Antibody substitutions against a PadR-family protein

The target is the transcription regulator PadR N-terminal domain-containing protein from Lactobacillaceae.

Target sequence: MPENFYQRLIDKYEPMTEAAFLTLVSVRKPIKSEDIPAKIAALTDNKLQLGLGTLFTNLHAMTRDYLMTEQVDDDDVHTYEITGSGESVLEAEYARLKLLNQICENEKIQE

Starting antibody Fv, numbered sequentially along each chain: VH: QVQLQQPGAELVKPGASVKLSCKASGYTRTTRRIHWVKQRPGHGLEWIGEIRTYYGTTNYNEKIQKKATLTADKSSSTAFMQLSSLTSEDSAVYYCARLYTIVDGDVWGAGTTVTVSS VL: DILLTQSPAILSVSPGERVSFSCRASQSVNKRLHWYQQRTNGSPRLLIKYASESISGIPSRFSGSGSGTDFTLSINSVESEDIANYYCQQDSFLPLTFGSGTKLEIK

Predicted structure:
């Protein structure tokens, strides 16, 4: 049984899609929505080119769930920044990814 | 130069409902969030909830008894809070606020004093 | 809910003195801690956002520091107009919460 609101959010988002995970990582410092695709491309050595539809779907869902907040300036520029709830969701996903990595090592999967 | 206008006072009877208004003037983008804050005499500030006025989506303080319903009317740039089943513990000043943005500081209404008396 | 504990409840100082307000969060709120002033019969007013960021129109004598769980608001030279209640507020987690407040008095 969930102990608090934040465990329900962790359960809702785990396992995260790669797009959702990287979008949430990208807003750990304030960032304009227009800059997020380039940041994700840089983080993934150009292996993920995030489409705008997927981006805004993720931004909308995660803002609604208070994993990040949105600020809009007078020029209609949208800036996003992670919340403590969003950091908790990232930490849970990181723990899951570490487990998966350990499984690969235990099974001696070649790089 | 955004301003939030609230009526000054509401006198209501126990058990009744009241609908408090918060009218925005000046630059009033519909994607902005409006927060509601309660302050009982001699007490601090207590967050009631927020509404994203364009979408109508809300978040409420679940710790506070479910007393409030937040709505917004985009055509009049007005946010509303309905308080129901009023008791003397609901006597307080109720503020509406737009909190900080990247380019602007905060904007607060002057508050509505709700007095619940028999 | 994130509990914000402010200490002391009352600060009494002479004009021109430096004063510091303390706010401790029950868990990390990173930098999402903001400071408000509320004068008697007035609405709250934002002084500092994100722990230490200045606000246009707020006197430079106000400053903030901290991250995580321990935060400080300082006035480097108190003026009589600074008589007010001071609240910290976090928006890292829902519900948004305010601190218990510190009242500043001038002797």
């Amino acid at each position: 049984m969930p102990e608090n609101f934040y465990q329900r959010l962790i359960d809702k988002y785990e396992p995260m899609t790669e797009a959702a995970f990287l979008t949430l990582v990208s807003v750990r410092k304030p960032i304009k929505s227009e800059d997020i695709p380039a940041k994700i491309a840089a983080l993934t050595d150009n292996k993920l080119q995030l489409g705008l539809g997927t981006l805004f779907t993720n931004l909308h869902a995660m803002t609604r769930d208070y994993l990040m907040t949105e600020q809009v300036d007078d020029d209609d520029v949208h800036t996003y920044e992670i919340t403590g709830s969003g950091e908790s969701v990232l930490e849970a996903e990181y723990a899951r990814l570490k487990l998966l990595n350990q499984i690969c090592e235990n099974e001696k999967i070649q790089e | 130069q955004v301003q939030l206008q609230q009526p000054g006072a509401e006198l209501v009877k126990p058990g009744a409902s009241v609908k408090l208004s918060c009218k925005a003037s000046g630059y009033t983008r519909t994607t902005r969030r409006i927060h509601w804050v309660k302050q009982r005499p001699g007490h601090g500030l207590e967050w009631i909830g927020e509404i994203r006025t364009y979408y109508g989506t809300t978040n409420y303080n679940e710790k506070i008894q479910k007393k409030a319903t937040l709505t917004a009317d985009k055509s009049s740039s007005t946010a509303f809070m309905q308080l129901s089943s009023l008791t003397s513990e609901d006597s307080a000043v109720y503020y509406c606020a737009r909190l900080y943005t990247i380019v602007d500081g905060d904007v607060w209404g002057a508050g509505t004093t709700v007095t619940v008396s028999s | 809910d994130i509990l914000l504990t402010q200490s002391p409840a009352i600060l009494s100082v002479s004009p021109g003195e430096r004063v510091s307000f303390s706010c401790r969060a029950s868990q990390s709120v990173n930098k999402r801690l903001h400071w408000y002033q509320q004068r008697t019969n007035g609405s709250p007013r934002l002084l500092i956002k994100y722990a230490s960021e200045s606000i246009s129109g707020i006197p430079s004598r106000f400053s903030g520091s901290g991250s995580g769980t321990d935060f400080t608001l300082s006035i480097n030279s108190v003026e009589s107009e600074d008589i007010a209640n001071y609240y910290c507020q976090q928006d890292s987690f829902l519900p948004l919460t305010f601190g218990s407040g510190t009242k500043l008095e001038i002797k």

All structures and binding effects here are computed predictions, not laboratory measurements.

1. Would you kindly tell me whether heavy-chain Y27N+R32S is predicted to improve on the starting design? Prediction: No, roughly equal, so it is not kept. Heavy-chain Asn27 hydrogen-bonds to target Asp74, whose backbone the tyrosine bonded. Heavy-chain Ser32, like the arginine, only grazes target Val72, suggesting that neither large side chain is essential here.

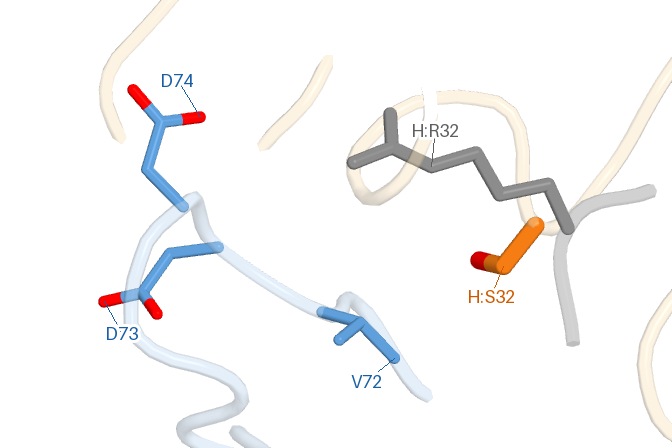
Heavy-chain R32S, with the old side chain gray, the new one orange, and target Val72, Asp73 and Asp74 blue. Each close-up shows one of several predicted models, with close polar atoms joined by dashes; the description keeps to bonds found in a majority of the models.

2. Could I trouble you to assess whether heavy-chain Y27K with light-chain R32K+F93Q makes a better or worse binder? Prediction: Neither; it stays comparable and is set aside. Light-chain Lys32 trades arginine's hydrogen bonds to target Thr69 and the Glu81 backbone for a Glu81 salt bridge, so positive charge may be enough there. Light-chain Gln93 still meets target Tyr6 but leaves Gly84 and Ser85. Heavy-chain Lys27 rests against target Asp74 without the former hydrogen bond.

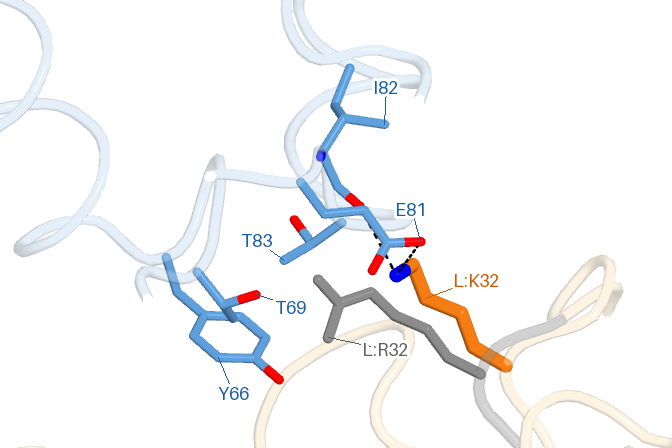
Light-chain R32K beside target Thr69, Glu81, Ile82 and Thr83.

3. So if I introduce light-chain F93L+L94V, does binding go down? Prediction: Yes, it drops sharply. Light-chain Phe93 originally lies against target Tyr6, Gly84 and Ser85, while light-chain Leu94 touches target Tyr66. The mutant cannot be placed reliably on the target. Shrinking both side chains may remove too much packing, though neither can be blamed alone.

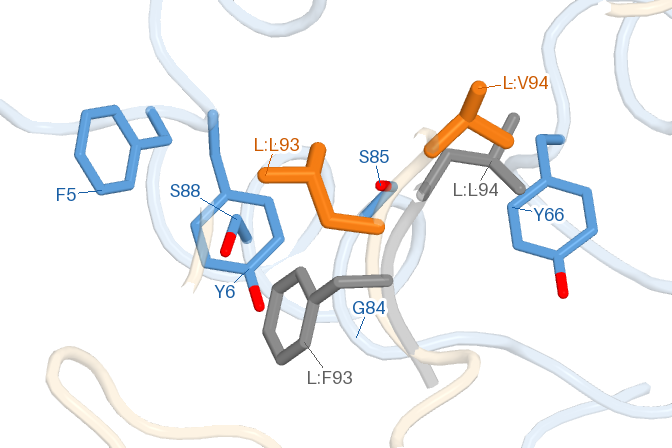
Light-chain F93L+L94V with target Tyr6, Tyr66, Gly84 and Ser85.

4. Is heavy-chain R33L with light-chain D91Q predicted to improve on the best design so far? Prediction: No, a step backward. Heavy-chain Leu33 loses arginine's faint contact with target Glu70, while light-chain Gln91 keeps its backbone bond to target Tyr66. The cost may be indirect, since light-chain Arg32 loses hydrogen bonds to target Thr69 and the Glu81 backbone.

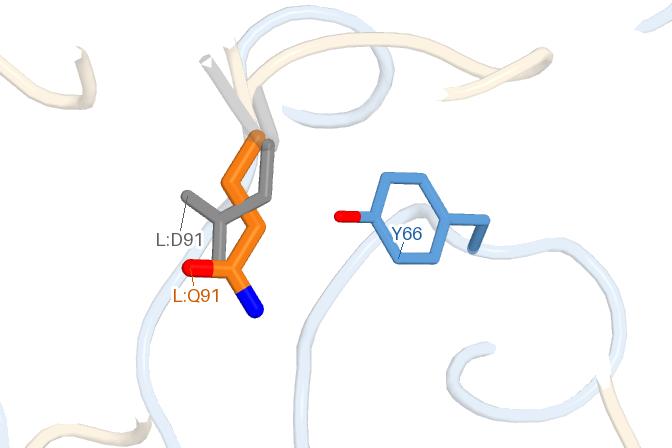
Light-chain D91Q beside target Tyr66.

5. Does heavy-chain T30S+G56D+D106Q make a better or worse binder? Prediction: A better binder, which replaces the start as the best design so far. Unlike the threonine, heavy-chain Ser30 touches target Asp73 and hydrogen-bonds to Asp74. Heavy-chain Tyr100 also gains packing and a hydrogen bond at target Val72. A small hydroxyl side chain plausibly suits this acidic patch, but the other substitutions may contribute despite making no stable contact.

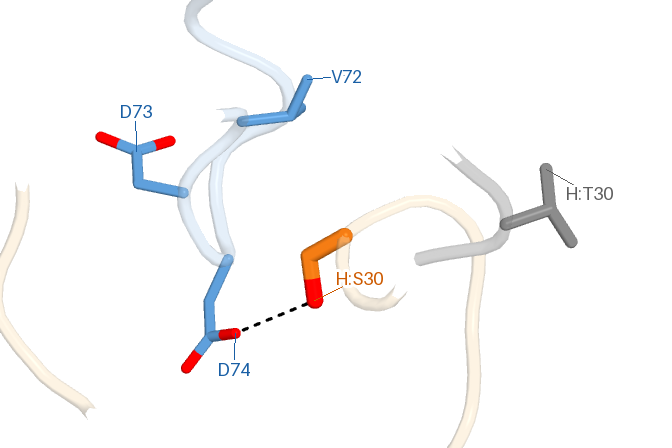
Heavy-chain T30S near target Asp73 and Asp74, with the old binder overlaid on the new pose.

6. If I introduce heavy-chain R29K with light-chain R32I+L94Y, does binding go down? Prediction: Yes, it drops steeply, and no dependable bound arrangement emerges. Beforehand, heavy-chain Arg29 pairs with target Asp76, light-chain Arg32 bonds to target Thr69, Glu81 and Ile82, and light-chain Leu94 meets target Tyr66. Isoleucine offers neither charge nor side-chain hydrogen bonds, a likely cost that this combination cannot isolate.

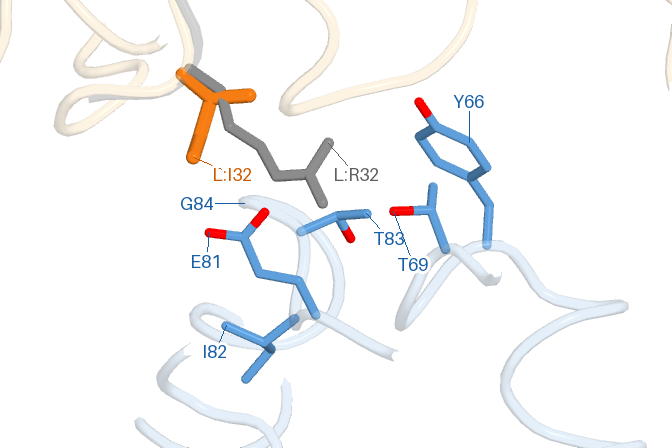
Light-chain R32I overlaid on the earlier design's pose, with target Thr69, Glu81 and Ile82.

7. Would you let me know whether heavy-chain V103F with light-chain L94I is predicted to be an improvement? Prediction: No, roughly equal, and it is not adopted. Heavy-chain Phe103 keeps valine's contacts with target Gln71 and Asp73 and adds Val72 and Thr79. Light-chain Ile94 still meets target Tyr66. The added packing may be offset as heavy-chain Ile102 leaves target Thr69 and Glu81.

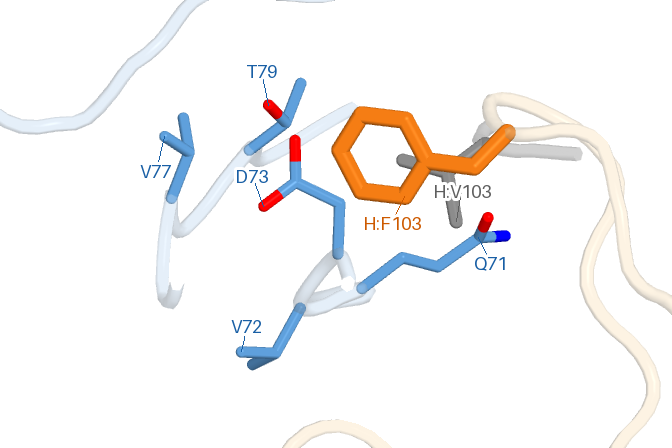
Heavy-chain V103F with target Gln71, Val72, Asp73 and Thr79.

8. Could you assess whether heavy-chain S30T+R33Q+Q106D makes a better or worse binder? Prediction: A worse binder. Restored heavy-chain Thr30 lacks serine's contacts with target Asp73 and Asp74, and heavy-chain Tyr100 lets go of target Val72. Undoing those earlier gains may explain the decline. However, heavy-chain Gln33 also loses arginine's glancing contacts with target Thr63 and Glu70, and heavy-chain Asp106 restores a negative charge, though without steady contact.

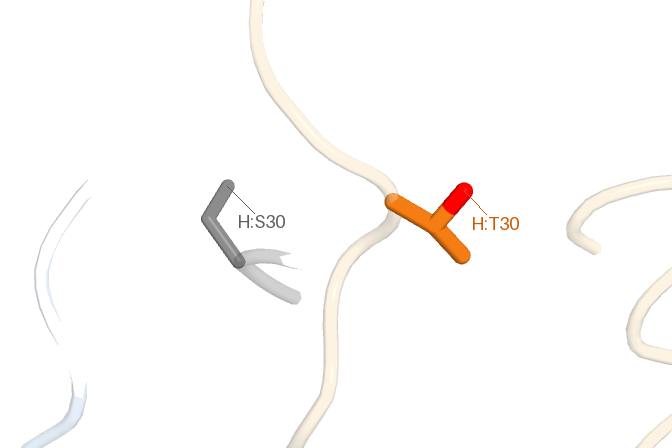
Heavy-chain S30T, with the old binder overlaid on the new pose and no target residue near enough to draw.

9. So if I introduce heavy-chain I102R with light-chain D91F, does binding go down? Prediction: Yes, it drops. Heavy-chain Ile102 lies across target Thr69, Gln71, Thr79 and Glu81, its backbone bonding to Gln71. Arginine reaches target Pro30 and forms a Glu81 salt bridge but gives up the rest, suggesting that these strands prefer compact hydrophobic packing. Light-chain Phe91 retains the backbone bond to target Tyr66, yet may share responsibility.

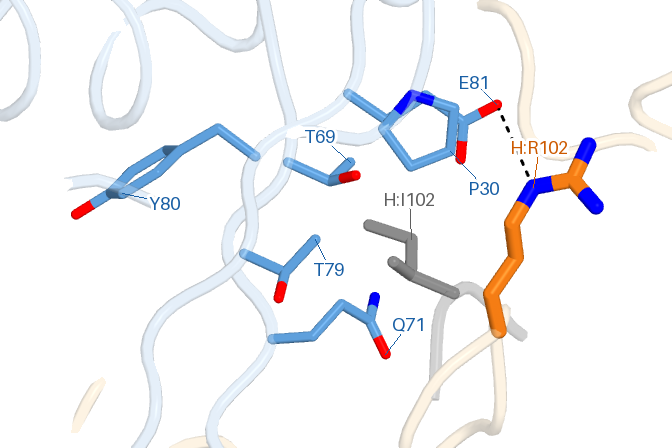
Heavy-chain I102R with target Pro30, Gln71, Thr79 and Glu81.

10. Is heavy-chain R29V+V103T with light-chain R32H expected to improve on the best design so far? Prediction: No, a large step backward. Heavy-chain Val29 loses the salt bridge to target Asp76, and heavy-chain Thr103 only skims target Gln71 and Asp73, without valine's backbone bond. Light-chain His32 touches target Thr83 but makes none of arginine's polar bonds. Loosening these sites together probably explains the size of the decline.

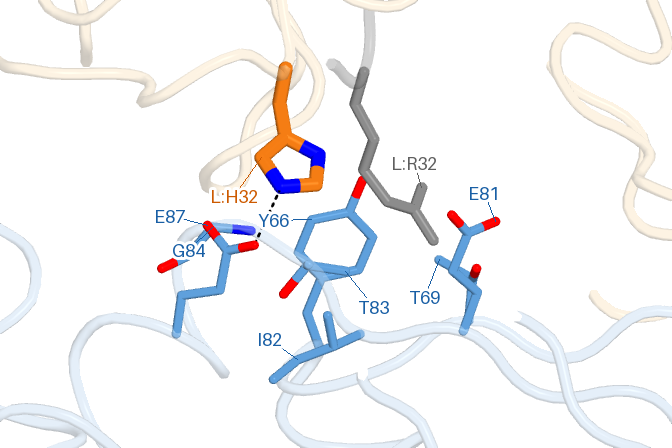
Light-chain R32H with target Thr69, Glu81, Ile82 and Thr83.

11. May I ask whether heavy-chain T101S with light-chain D91W+S92Q makes a better or worse binder? Prediction: A much worse binder. Light-chain Trp91 adds packing against target Thr69 and Glu81, but light-chain Gln92 loses the backbone bond to target Ser85. Heavy-chain Ser101 keeps only its side-chain bond to target Gln71. The bulkier light-chain residues may disturb the close fit that backbone bonds require.

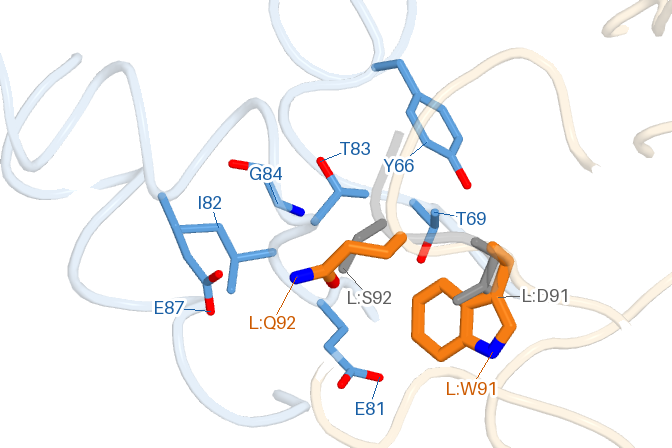
Light-chain D91W+S92Q with target Tyr66, Thr69, Glu81 and Gly84.

12. If I introduce heavy-chain R29K+Y100F, does binding go down? Prediction: No, it holds steady, and the best design so far stands. Heavy-chain Lys29 loses the salt bridge to target Asp76. Heavy-chain Phe100 stays against target Gln71 but, lacking tyrosine's hydroxyl, no longer bonds to Val72, and loses that packing too. These interactions therefore appear dispensable here.

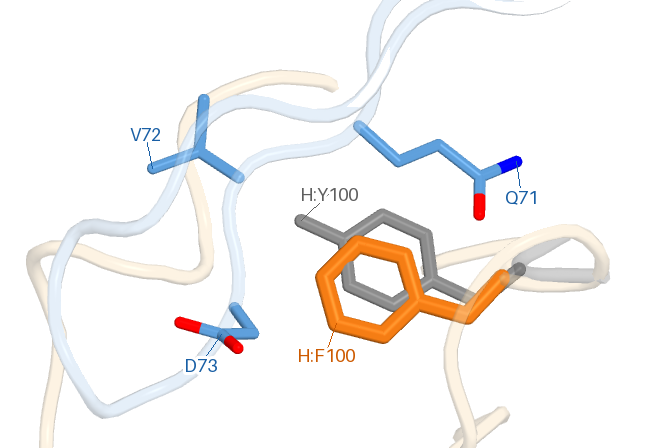
Heavy-chain Y100F with target Gln71, Val72 and Asp73.

13. Would you kindly say whether heavy-chain T31I with light-chain N30R is predicted to be an improvement? Prediction: No, roughly equal, so it is left out. Heavy-chain position 31 makes no stable contact either way. Light-chain Arg30 rests on target Glu87 and pairs with Glu91, where asparagine only brushes Gly84 and Glu87. Competition from water may limit the value of this salt bridge.

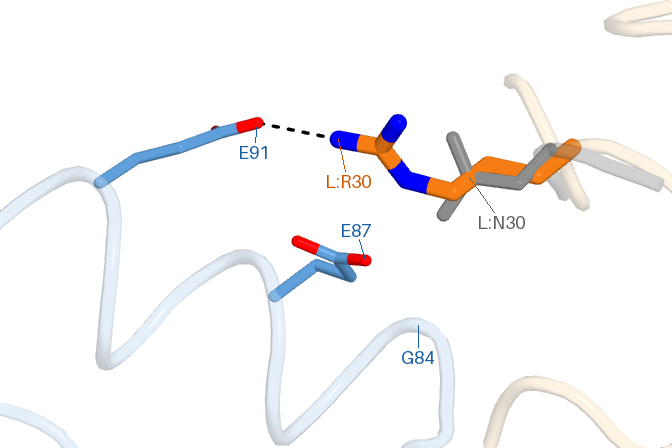
Light-chain N30R with target Gly84, Glu87 and Glu91.

14. Does heavy-chain S30R with light-chain Y50F make a better or worse binder? Prediction: A worse binder. Heavy-chain Arg30 replaces serine's hydrogen bond to target Asp74 with a salt bridge. Light-chain Phe50 still touches target Glu81 but cannot hydrogen-bond to it. The missing hydroxyl, arginine's bulk, or both could be responsible.

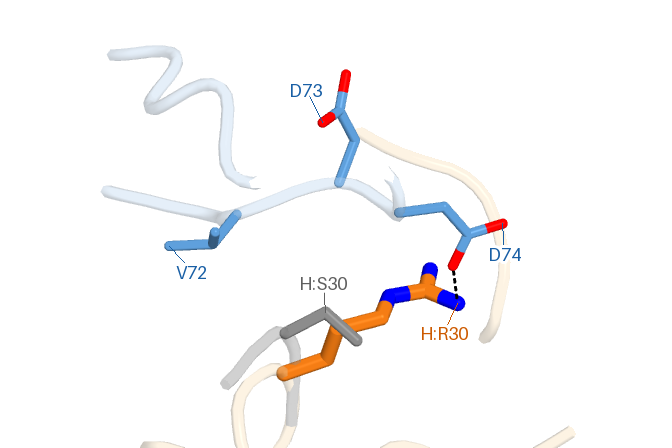
Heavy-chain S30R with target Val72, Asp73 and Asp74.

15. So if I introduce heavy-chain R52M+T57S, does binding go down? Prediction: No, it goes up, and both substitutions are kept. Heavy-chain Met52 only grazes target Thr63 and Arg64, whereas arginine rests on Thr63. Heavy-chain Ser57 gains contact with target Arg64, and heavy-chain Tyr55 settles against target Thr63 and Arg64 and hydrogen-bonds to Glu70. Removing positive charge and bulk near target Arg64 may let this loop fit better, though the two effects are not separated.

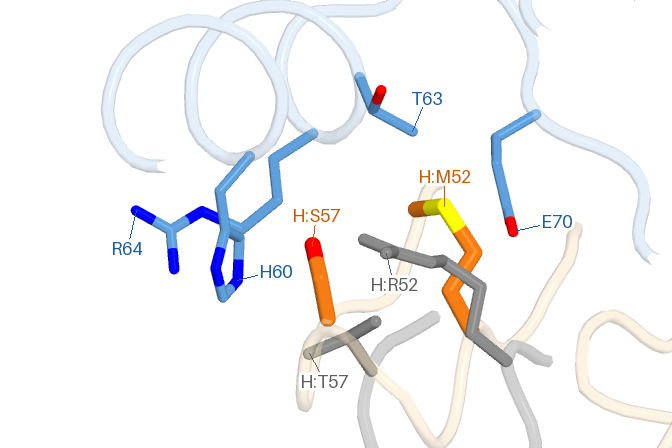
Heavy-chain R52M+T57S with target His60, Thr63, Arg64 and Glu70.

The overall best design carries heavy-chain T30S+R52M+G56D+T57S+D106Q and is predicted to bind far better than the start, with a confidently modelled interface.

Final sequence: VH: QVQLQQPGAELVKPGASVKLSCKASGYTRSTRRIHWVKQRPGHGLEWIGEIMTYYDSTNYNEKIQKKATLTADKSSSTAFMQLSSLTSEDSAVYYCARLYTIVDGQVWGAGTTVTVSS VL: DILLTQSPAILSVSPGERVSFSCRASQSVNKRLHWYQQRTNGSPRLLIKYASESISGIPSRFSGSGSGTDFTLSINSVESEDIANYYCQQDSFLPLTFGSGTKLEIK

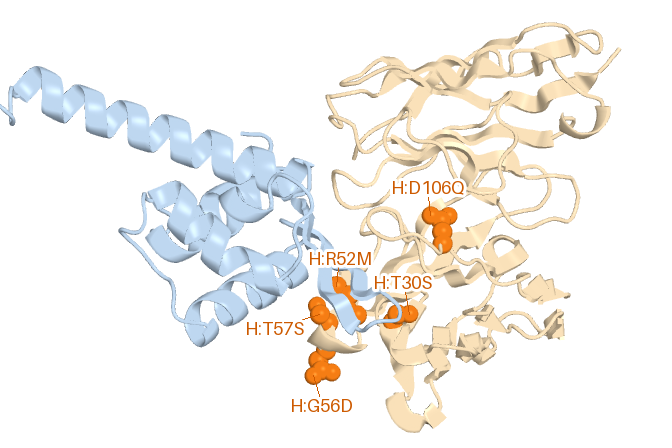
The final complex, with the target pale blue, the binder pale orange and side chains that differ from the start as orange spheres.

The predictions favor a heavy-chain loop at positions 100 to 103 that hydrogen-bonds to target Gln71 through its backbone, with an aromatic ring followed by threonine and hydrophobic side chains. Along the target helix bearing His60, Thr63 and Arg64, they favor aromatic heavy-chain Tyr55 flanked by neutral Met52 and small Ser57. Heavy-chain Ser30 accompanies an improvement, although its contacts are not among the final interface's main ones.

On the light chain, they favor the starting residues: a positive side chain at 32 and the Tyr50 hydroxyl, both facing target Glu81. Compact light-chain Asp91 and Ser92 supply backbone bonds to target Tyr66, Gly84 and Ser85, while light-chain Phe93 and Leu94 cover target Tyr6 and Tyr66.

They disfavor mutants that remove the charge at light-chain 32, enlarge light-chain 91 or 92, shrink light-chain 93 and 94 together, replace heavy-chain Arg33, or put arginine at heavy-chain 102. Each warning is inferred from combined substitutions, and an added salt bridge is no guarantee of better predicted binding.